# Mutating a minibinder against a phage head closure protein

A leucine just after the target's first residue lies against four side chains of the starting binder. It belongs to a phage head closure protein from Priestia, possibly one domain of it, and the site runs from this N-terminal loop onto nearby strands.

Target sequence: MLYRDIAYLITTEIQKISGVQKLVSTGKQMVFVNKKDIGTQEFYLASQSGIKLELMLNMHTLDYNSQEYLEFNSKTYKIIRTYDKGEQIELKCQAYGGKF

The binder has 75 residues and meets the target with its second and third helices.

Starting sequence: SLFAKRIIEKIKEEIKKEVEEKKIKSEEEFEELYEKYLKKLKKILEKNPDPEIAQEIASAIYDFMLELMEEAKNQ

Backbone model:
């Protein structure tokens, strides 16, 4: 499979900083991806659940290690659902406005 | 970027040479070659993690592979 684009899977952990629990980025992993179009039905179903689905990516399943965040085109996304198709895994993503 | 262009041209030359030497023609053979060069690219770019440069190089190598695969179909 050929992959046109890159993304950065973000590893996170919760750390206690000055008595407050904060989500902290502990690393990034570059992966090769293809962007997939979001179908009208899929967008509608996510919206009914209060989720604005904004990005779908395919990548090699073996490169995915259950990260919850990624960077694509200089924007940060939360990975809200995955669909393991065997050799490839589909990542369903919502824009993330928080900070690490 | 000039750095990206240098890497792209070097990788394109290596790919073209290997296609000719191994007489690569099938889609499966091209995909195996592509995966090899993506691994090499990943190692290079992890040392210089500029996302715009990495994207520029990845897109260029993808487009080049499509061109070679199309050329092989027409022979």
């Amino acid at each position: 499979m050929l992959y046109r684009d890159i993304a950065y899977l973000i590893t996170t952990e919760i750390q206690k900083i000055s008595g407050v629990q904060k989500l902290v980025s502990t690393g990034k992993q570059m992966v090769f991806v293809n962007k997939k179009d979001i179908g009208t039905q899929e967008f509608y179903l996510a919206s009914q659940s209060g989720i604005k689905l904004e990005l779908m990516l395919n990548m090699h399943t073996l490169d995915y290690n259950s990260q919850e965040y990624l960077e694509f085109n200089s924007k940060t996304y939360k990975i809200i659902r995955t669909y393991d198709k065997g050799e490839q895994i589909e990542l369903k993503c919502q824009a993330y406005g928080g900070k690490f | 970027s000039l750095f990206a262009k240098r890497i792209i041209e070097k990788i394109k030359e290596e790919i073209k040479k290997e296609v000719e030497e191994k007489k690569i023609k099938s889609e499966e053979e091209f995909e195996e070659l592509y995966e090899k060069y993506l691994k090499k690219l990943k190692k290079i770019l992890e040392k210089n993690p500029d996302p715009e440069i990495a994207q520029e190089i990845a897109s260029a190598i993808y487009d080049f592979m499509l061109e070679l695969m199309e050329e092989a179909k027409n022979q």

Every structure and outcome here is computed, with nothing measured in a lab. Each variant is made from and compared with the parent, the best design so far.

## K42F

Binder Lys42, on helix 2, hydrogen-bonds to the backbone of target Met30 and rests against Met30 and Phe32. Is K42F likely to reinforce the interaction?

No, it likely undermines it severely, and no reliable complex is predicted. Phenylalanine cannot donate that hydrogen bond, and its rigid ring may fit poorly.

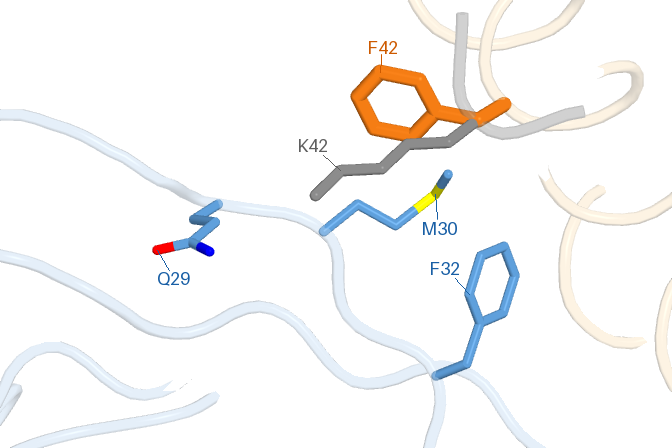
K42F is shown with the old side chain gray, the new one orange, and target Gln29, Met30 and Phe32 blue. Only one of the repeated predictions is pictured each time, with dashes for its possible hydrogen bonds; the description keeps to bonds found in a majority of the models.

## P51L, Q55N and S59E

On helix 3, Pro51 touches target Tyr8. Gln55 hydrogen-bonds to target Asp5 and the Arg4 and Ile6 backbone, and binder Ser59 also bonds to the Arg4 backbone. Are these gain-of-affinity mutations?

No, predicted affinity falls sharply, leaving no dependable binding mode. Asparagine may be too short for glutamine's bonds, though any of the three could be responsible.

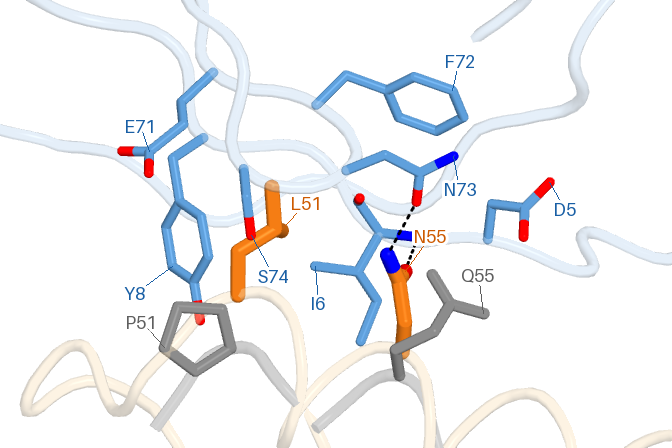
P51L and Q55N appear with target Asp5, Ile6 and Tyr8.

## Y34H

Tyr34, on helix 2, lies against target Leu2 and hydrogen-bonds to the Tyr3 backbone. True or false: would Y34H cost some binding?

False; predicted binding rises greatly, and this variant becomes the parent. His34 gives up the hydrogen bond but contacts both Leu2 and Tyr3. Binder Glu31 gains contact with target Met1, while binder Ser59 loses its backbone bond. The smaller ring may let the target's loop settle more snugly.

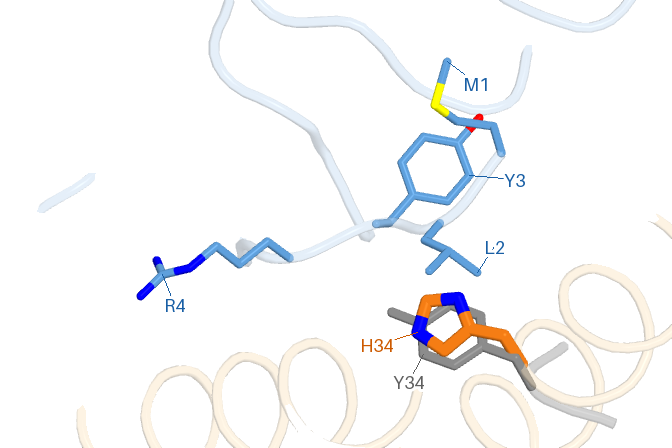
Y34H appears with target Met1, Leu2, Tyr3 and Arg4.

## K17R, A58V and S59L

Lys17, on helix 1, has no lasting target contact. On helix 3, Ala58 touches target Ile6 and Ser59 touches target Arg4. Is binding lower or higher after these mutations?

Higher, by prediction, and all three carry forward into the parent. Val58 reaches target Asp5, Ile6 and Phe32, Leu59 lies against target Arg4, and Arg17 remains unengaged. Added nonpolar bulk probably fills the interface better, although no mutation can be credited alone.

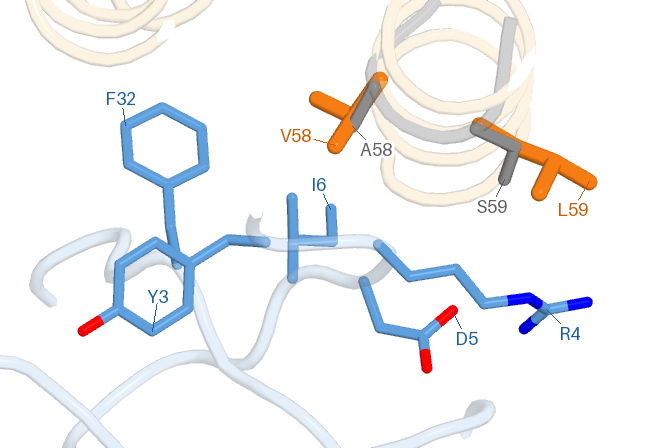
A58V and S59L appear with target Arg4, Asp5, Ile6 and Phe32.

## E35D

Glu35, on helix 2, touches target His60 and hydrogen-bonds to it. Is E35D likely to reinforce the interaction?

No, it is likely left as is, and the parent stays. Asp35 keeps the hydrogen bond, so the shorter acid apparently suffices.

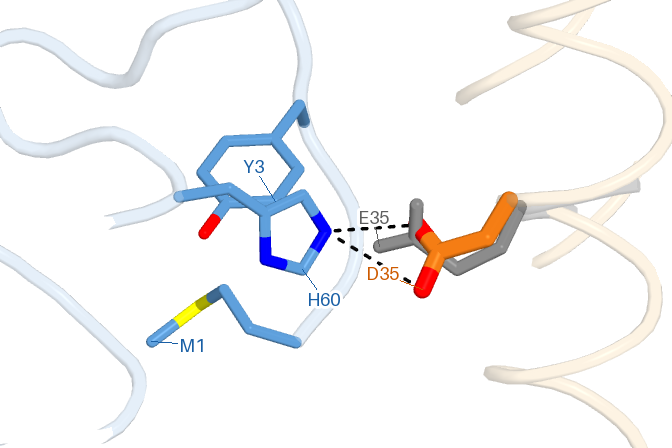
E35D appears with target Met1, Tyr3 and His60.

## E31F, H34F and Q55R

Glu31, on helix 2, bonds to the backbone of target Met1. His34 contacts target Leu2 and Tyr3, and Gln55 bonds along target Arg4 to Ile6. Does this set gain affinity?

No, expected affinity drops steeply, and the binder cannot be placed with confidence. Two hydrogen-bonding anchors change along with the histidine, which may explain the loss without singling out a cause.

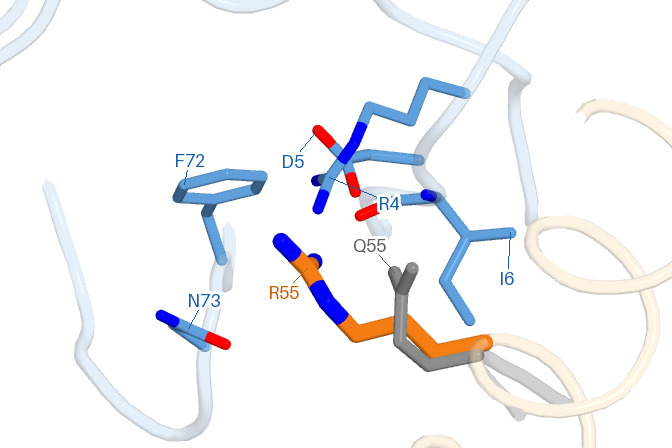
Q55R, laid onto the parent's pose, appears with target Arg4, Asp5 and Ile6.

## E35K

This mutation reverses the charge of binder Glu35, the partner of target His60. True or false: would it cost some binding?

False; predicted binding is retained, though the parent is not replaced. Lys35 trades His60 for a salt bridge with target Glu87, and one polar contact may offset the other.

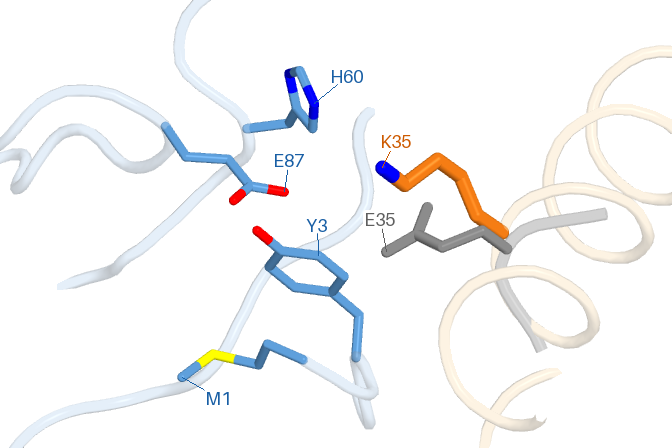
E35K appears with target His60 and Glu87.

## E35K, V58Q and Y62L

Glu35 bonds to target His60, and Val58 touches target Asp5, Ile6 and Phe32. Tyr62, on helix 3, spans target Leu2, Tyr3 and Arg4. Is binding lower or higher afterward?

Much lower, by prediction, with no trustworthy complex. Since E35K alone is tolerated, suspicion falls on the longer polar side chain at 58, the lost ring at 62, or both.

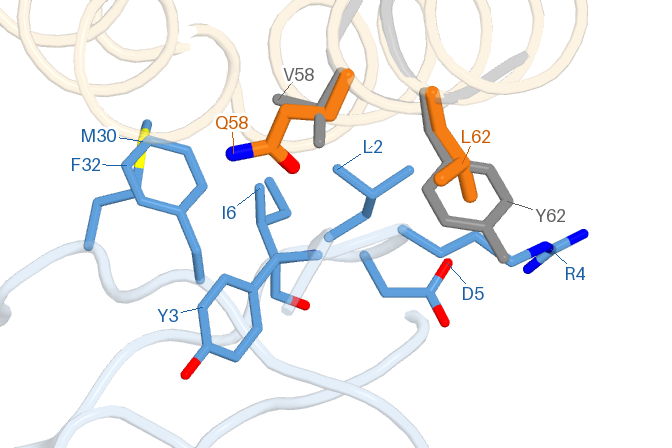
Y62L and V58Q, laid onto the parent's pose, appear with target Leu2, Tyr3, Ile6 and Phe32.

## Y62Q

Here only binder Tyr62 changes, the ring that covers target Leu2, Tyr3 and Arg4. Is glutamine likely to reinforce the interaction?

No, it likely undermines it greatly. Gln62 reaches only Arg4, and binder Gln55 loses its bond to that residue's backbone while gaining one to target Asn73. A broad aromatic face seems necessary to cover the loop and may keep neighboring contacts aligned.

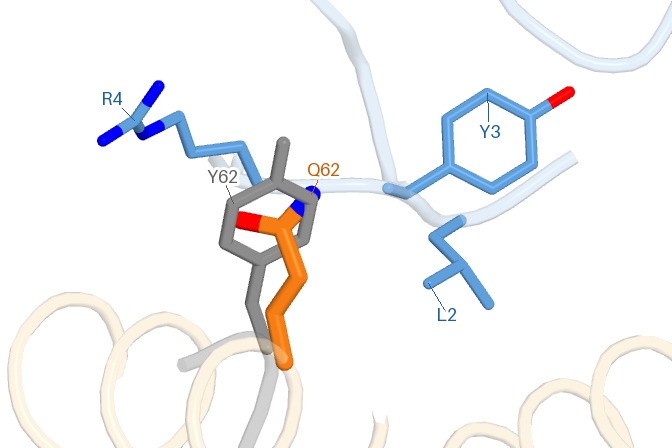
Y62Q appears with target Leu2, Tyr3 and Arg4.

## V58T

Binder Val58 sits against target Asp5, Ile6 and Phe32. Is V58T a gain-of-affinity mutation?

No, computed affinity is essentially unchanged, and valine stays. Thr58 keeps the same partners, although binder Gln55 loses its bond to target Arg4. Threonine shares valine's size and branching, suggesting that shape matters more here than strict hydrophobicity.

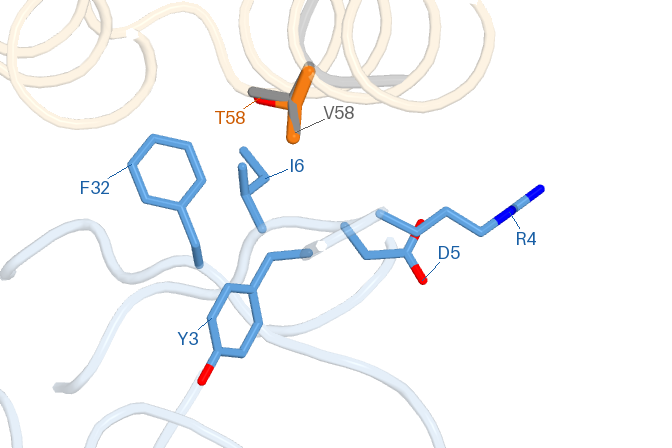
V58T appears with target Asp5, Ile6 and Phe32.

## F30I, L38A and M69F

On helix 2, Phe30 grazes target Leu2 and Leu38 contacts target Tyr3 and Phe32. Met69, on helix 3, touches target Leu2. True or false: would these mutations cost some binding?

True, much of the predicted binding is lost. Ala38 keeps Phe32 but loses Tyr3, Ile30 has no stable contact, and Phe69 still meets Leu2. Shortening Leu38 may leave a gap, but its effect is not isolated.

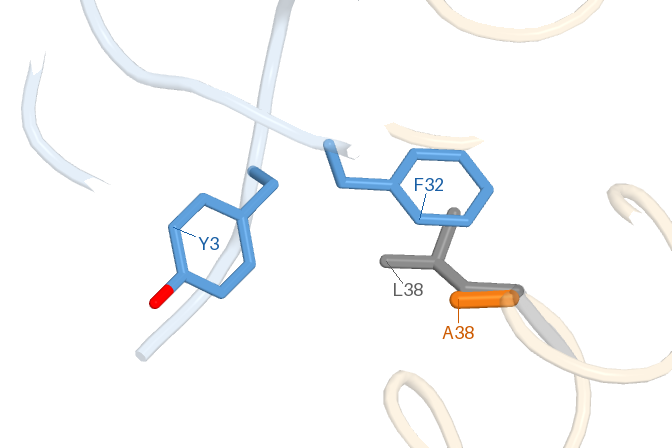
L38A appears with target Tyr3 and Phe32.

## H34Y, E35D and L59A

His34 lies against target Leu2 and Tyr3, Glu35 against target His60, and Leu59 against target Arg4. Is binding lower or higher after these mutations?

Lower, as modelled. Tyr34 regains its backbone bond to Tyr3, but Asp35 and Ala59 only brush the target, and binder Leu66 loses target Leu2. Given the earlier single mutations, the returning tyrosine is a likelier cause than aspartate, and the small alanine may contribute.

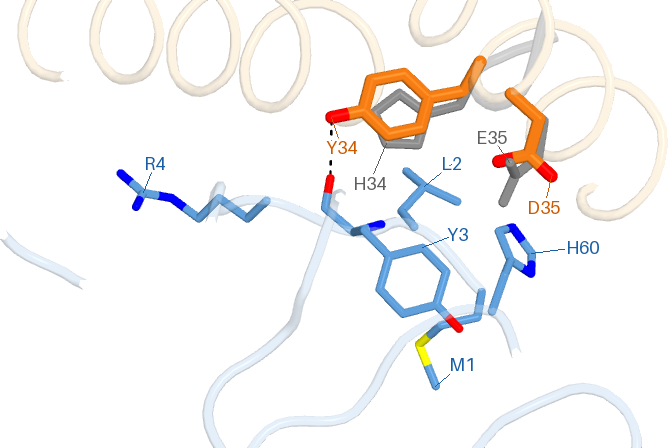
H34Y and E35D appear with target Leu2, Tyr3 and His60.

## I11L, V58G and L59S

Ile11, on helix 1, has no regular target partner, while Val58 and Leu59 together cover target Arg4, Asp5, Ile6 and Phe32. Are these gain-of-affinity mutations?

No, they reduce predicted affinity. Leu11 stays unengaged, and Gly58 and Ser59 scarcely reach the target. Lost packing is a plausible cause, and glycine may also loosen the helix.

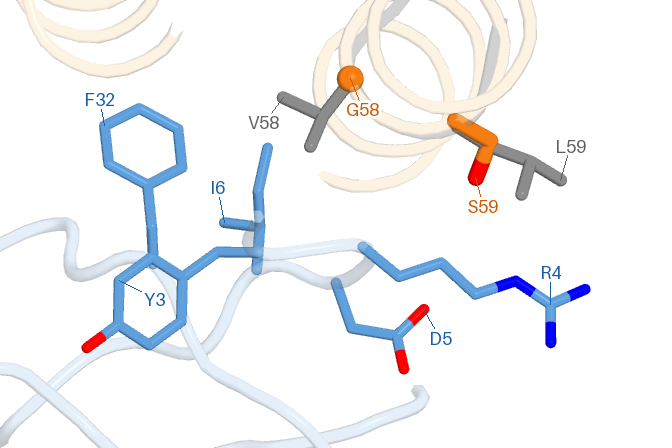
V58G and L59S appear with target Arg4, Asp5, Ile6 and Phe32.

## K42F, A54F and V58Y

Lys42 bonds to the backbone of target Met30. On helix 3, Ala54 skims target Ile6, Tyr8 and Met30, and Val58 meets target Asp5, Ile6 and Phe32. Are three aromatic rings likely to reinforce the interaction?

No, they likely undermine it badly, and no convincing complex emerges. K42F is already damaging alone in the starting design, and the other rings may add crowding.

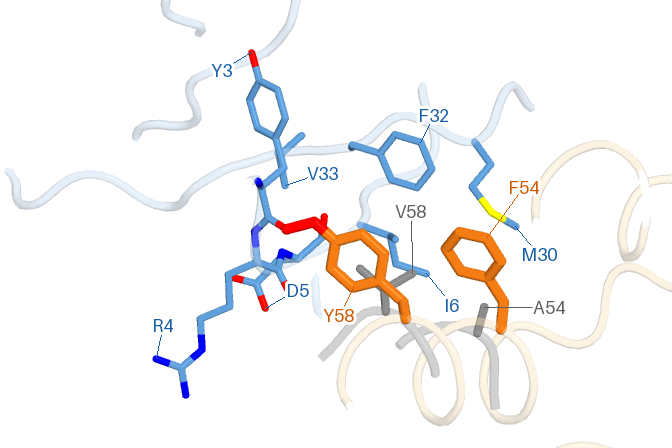
V58Y and A54F appear with target Ile6, Met30 and Phe32.

## K42R

Besides bonding to target Met30, binder Lys42 leans on target Phe32. True or false: would K42R cost some binding?

False; expected binding holds about level, and lysine stays. Arg42 keeps both interactions, packs against Met30 and adds a salt bridge to target Asp63. A long, flexible hydrogen-bond donor seems to suit this spot, though the contacts do not explain why the extra bridge brings no gain.

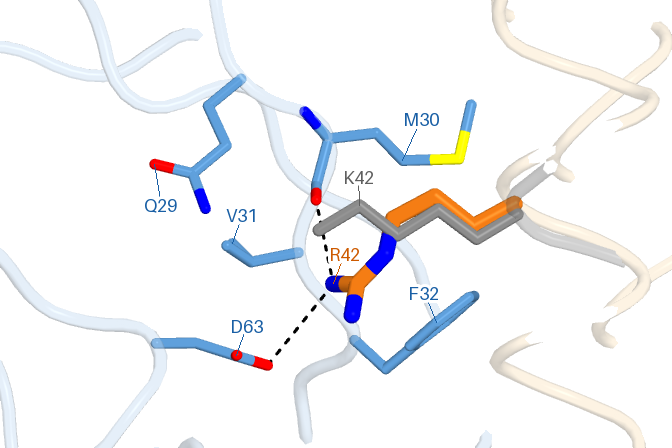
K42R appears with target Met30, Phe32 and Asp63.

## V58P

Val58 faces target Asp5, Ile6 and Phe32 from within helix 3. Is binding lower or higher with proline there?

Lower, by prediction. Pro58 keeps Ile6 and Phe32 but loses Asp5. Binder Pro51 also leaves target Tyr8, and Gln55 loses its bond to target Arg4. Proline lacks the backbone hydrogen that helices rely on, so it may distort this stretch.

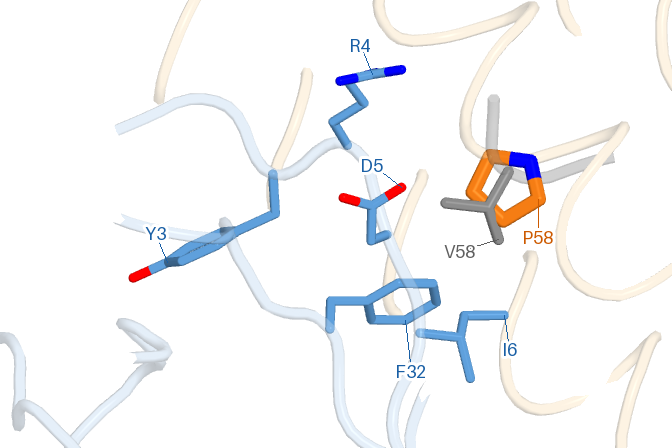
V58P appears with target Asp5, Ile6 and Phe32.

## H34M, P51Y and A54L

His34 touches target Leu2 and Tyr3, Pro51 touches target Tyr8, and Ala54 grazes target Ile6, Tyr8 and Met30. Does this set gain affinity?

No, modelled affinity falls greatly. Tyr51 makes new hydrogen bonds to target Ile6 and Asn73, and Leu54 meets target Ile6. However, Met34 loses target Tyr3, and binder Leu45 loses target Met30. The bulkier residues may win local contacts at the expense of the overall fit.

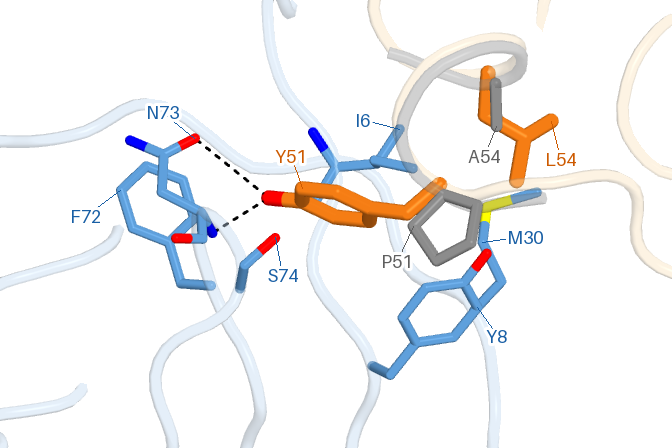
P51Y and A54L appear with target Ile6, Tyr8 and Asn73.

## H34M, P51A and Q55M

His34 rests on the target's N-terminal loop and Pro51 on target Tyr8, while Gln55 bonds to the strand between them. True or false: would these mutations cost some binding?

True, the predicted loss is large, and the binder has no settled placement. Methionine cannot reproduce glutamine's hydrogen bonds, a plausible cause, although the other mutations may share the blame.

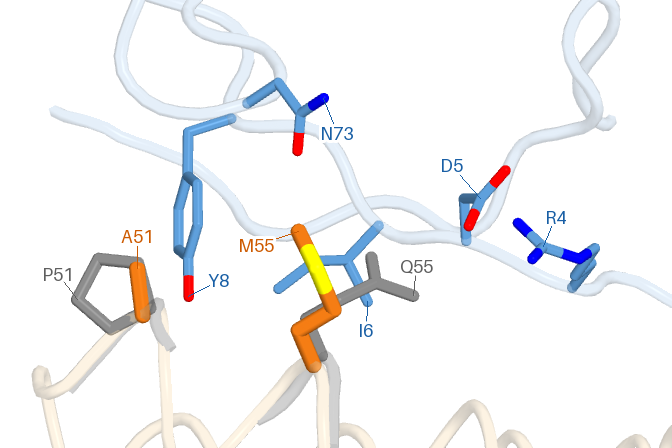
Q55M and P51A, laid onto the parent's pose, appear with target Arg4, Asp5, Ile6 and Tyr8.

## F30Y, E31W and Q55L

Binder Phe30 brushes target Leu2, Glu31 bonds to target Met1, and Gln55 bonds along target Arg4 to Ile6. Is binding lower or higher afterward?

Lower, as computed. Trp31 lies against Met1 and Leu2, Leu55 touches only Asp5, and Tyr30 has no lasting contact. The new packing probably fails to repay the hydrogen bonds lost at 31 and 55.

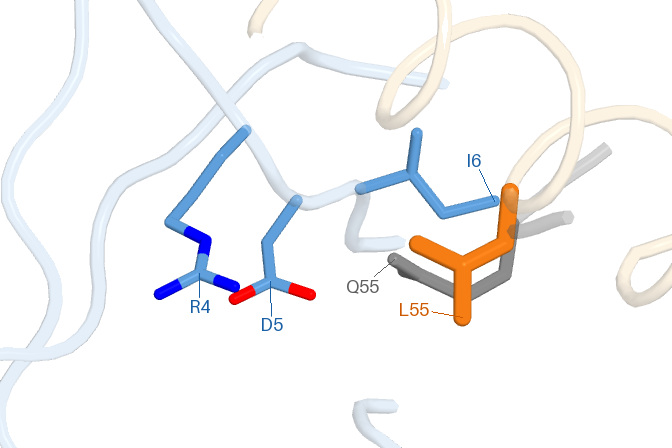
Q55L appears with target Arg4, Asp5 and Ile6.

## The resulting design

The best design carries K17R, Y34H, A58V and S59L. Its interface is confidently modelled, and its predicted binding is far better than that of the starting design.

Final sequence: SLFAKRIIEKIKEEIKREVEEKKIKSEEEFEELHEKYLKKLKKILEKNPDPEIAQEIVLAIYDFMLELMEEAKNQ

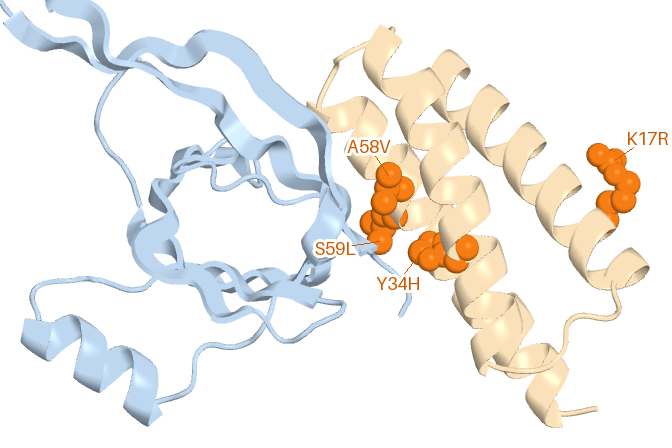
The whole complex shows the target in pale blue and the binder in pale orange, with side chains that differ from the start as orange spheres.

## What this target wants from a binder

The predictions favor close coverage of the target's N-terminal loop. Binder position 62 does much better with tyrosine than glutamine, and position 34 with histidine than tyrosine. Binder Leu38, Leu66 and Met69 supply further nonpolar contact with this loop.

They also favor hydrogen bonds to the target's backbone. Binder position 42 suits a long donor, lysine or arginine. Gln55 is worth keeping, since every variant replacing it fares worse, though it never changes alone. The same holds, on less evidence, for Glu31.

Against target Ile6 and Phe32, binder position 58 suits a compact, branched valine or threonine, with Leu59 alongside on target Arg4. Binder position 35 is permissive, accepting glutamate, aspartate or lysine.

The predictions argue against phenylalanine at 42 and proline at 58. Combined mutations also caution against shrinking 38, 58 or 59 and against adding bulk at 51, 54 or 58. An extra hydrogen bond or salt bridge does not by itself promise stronger predicted binding.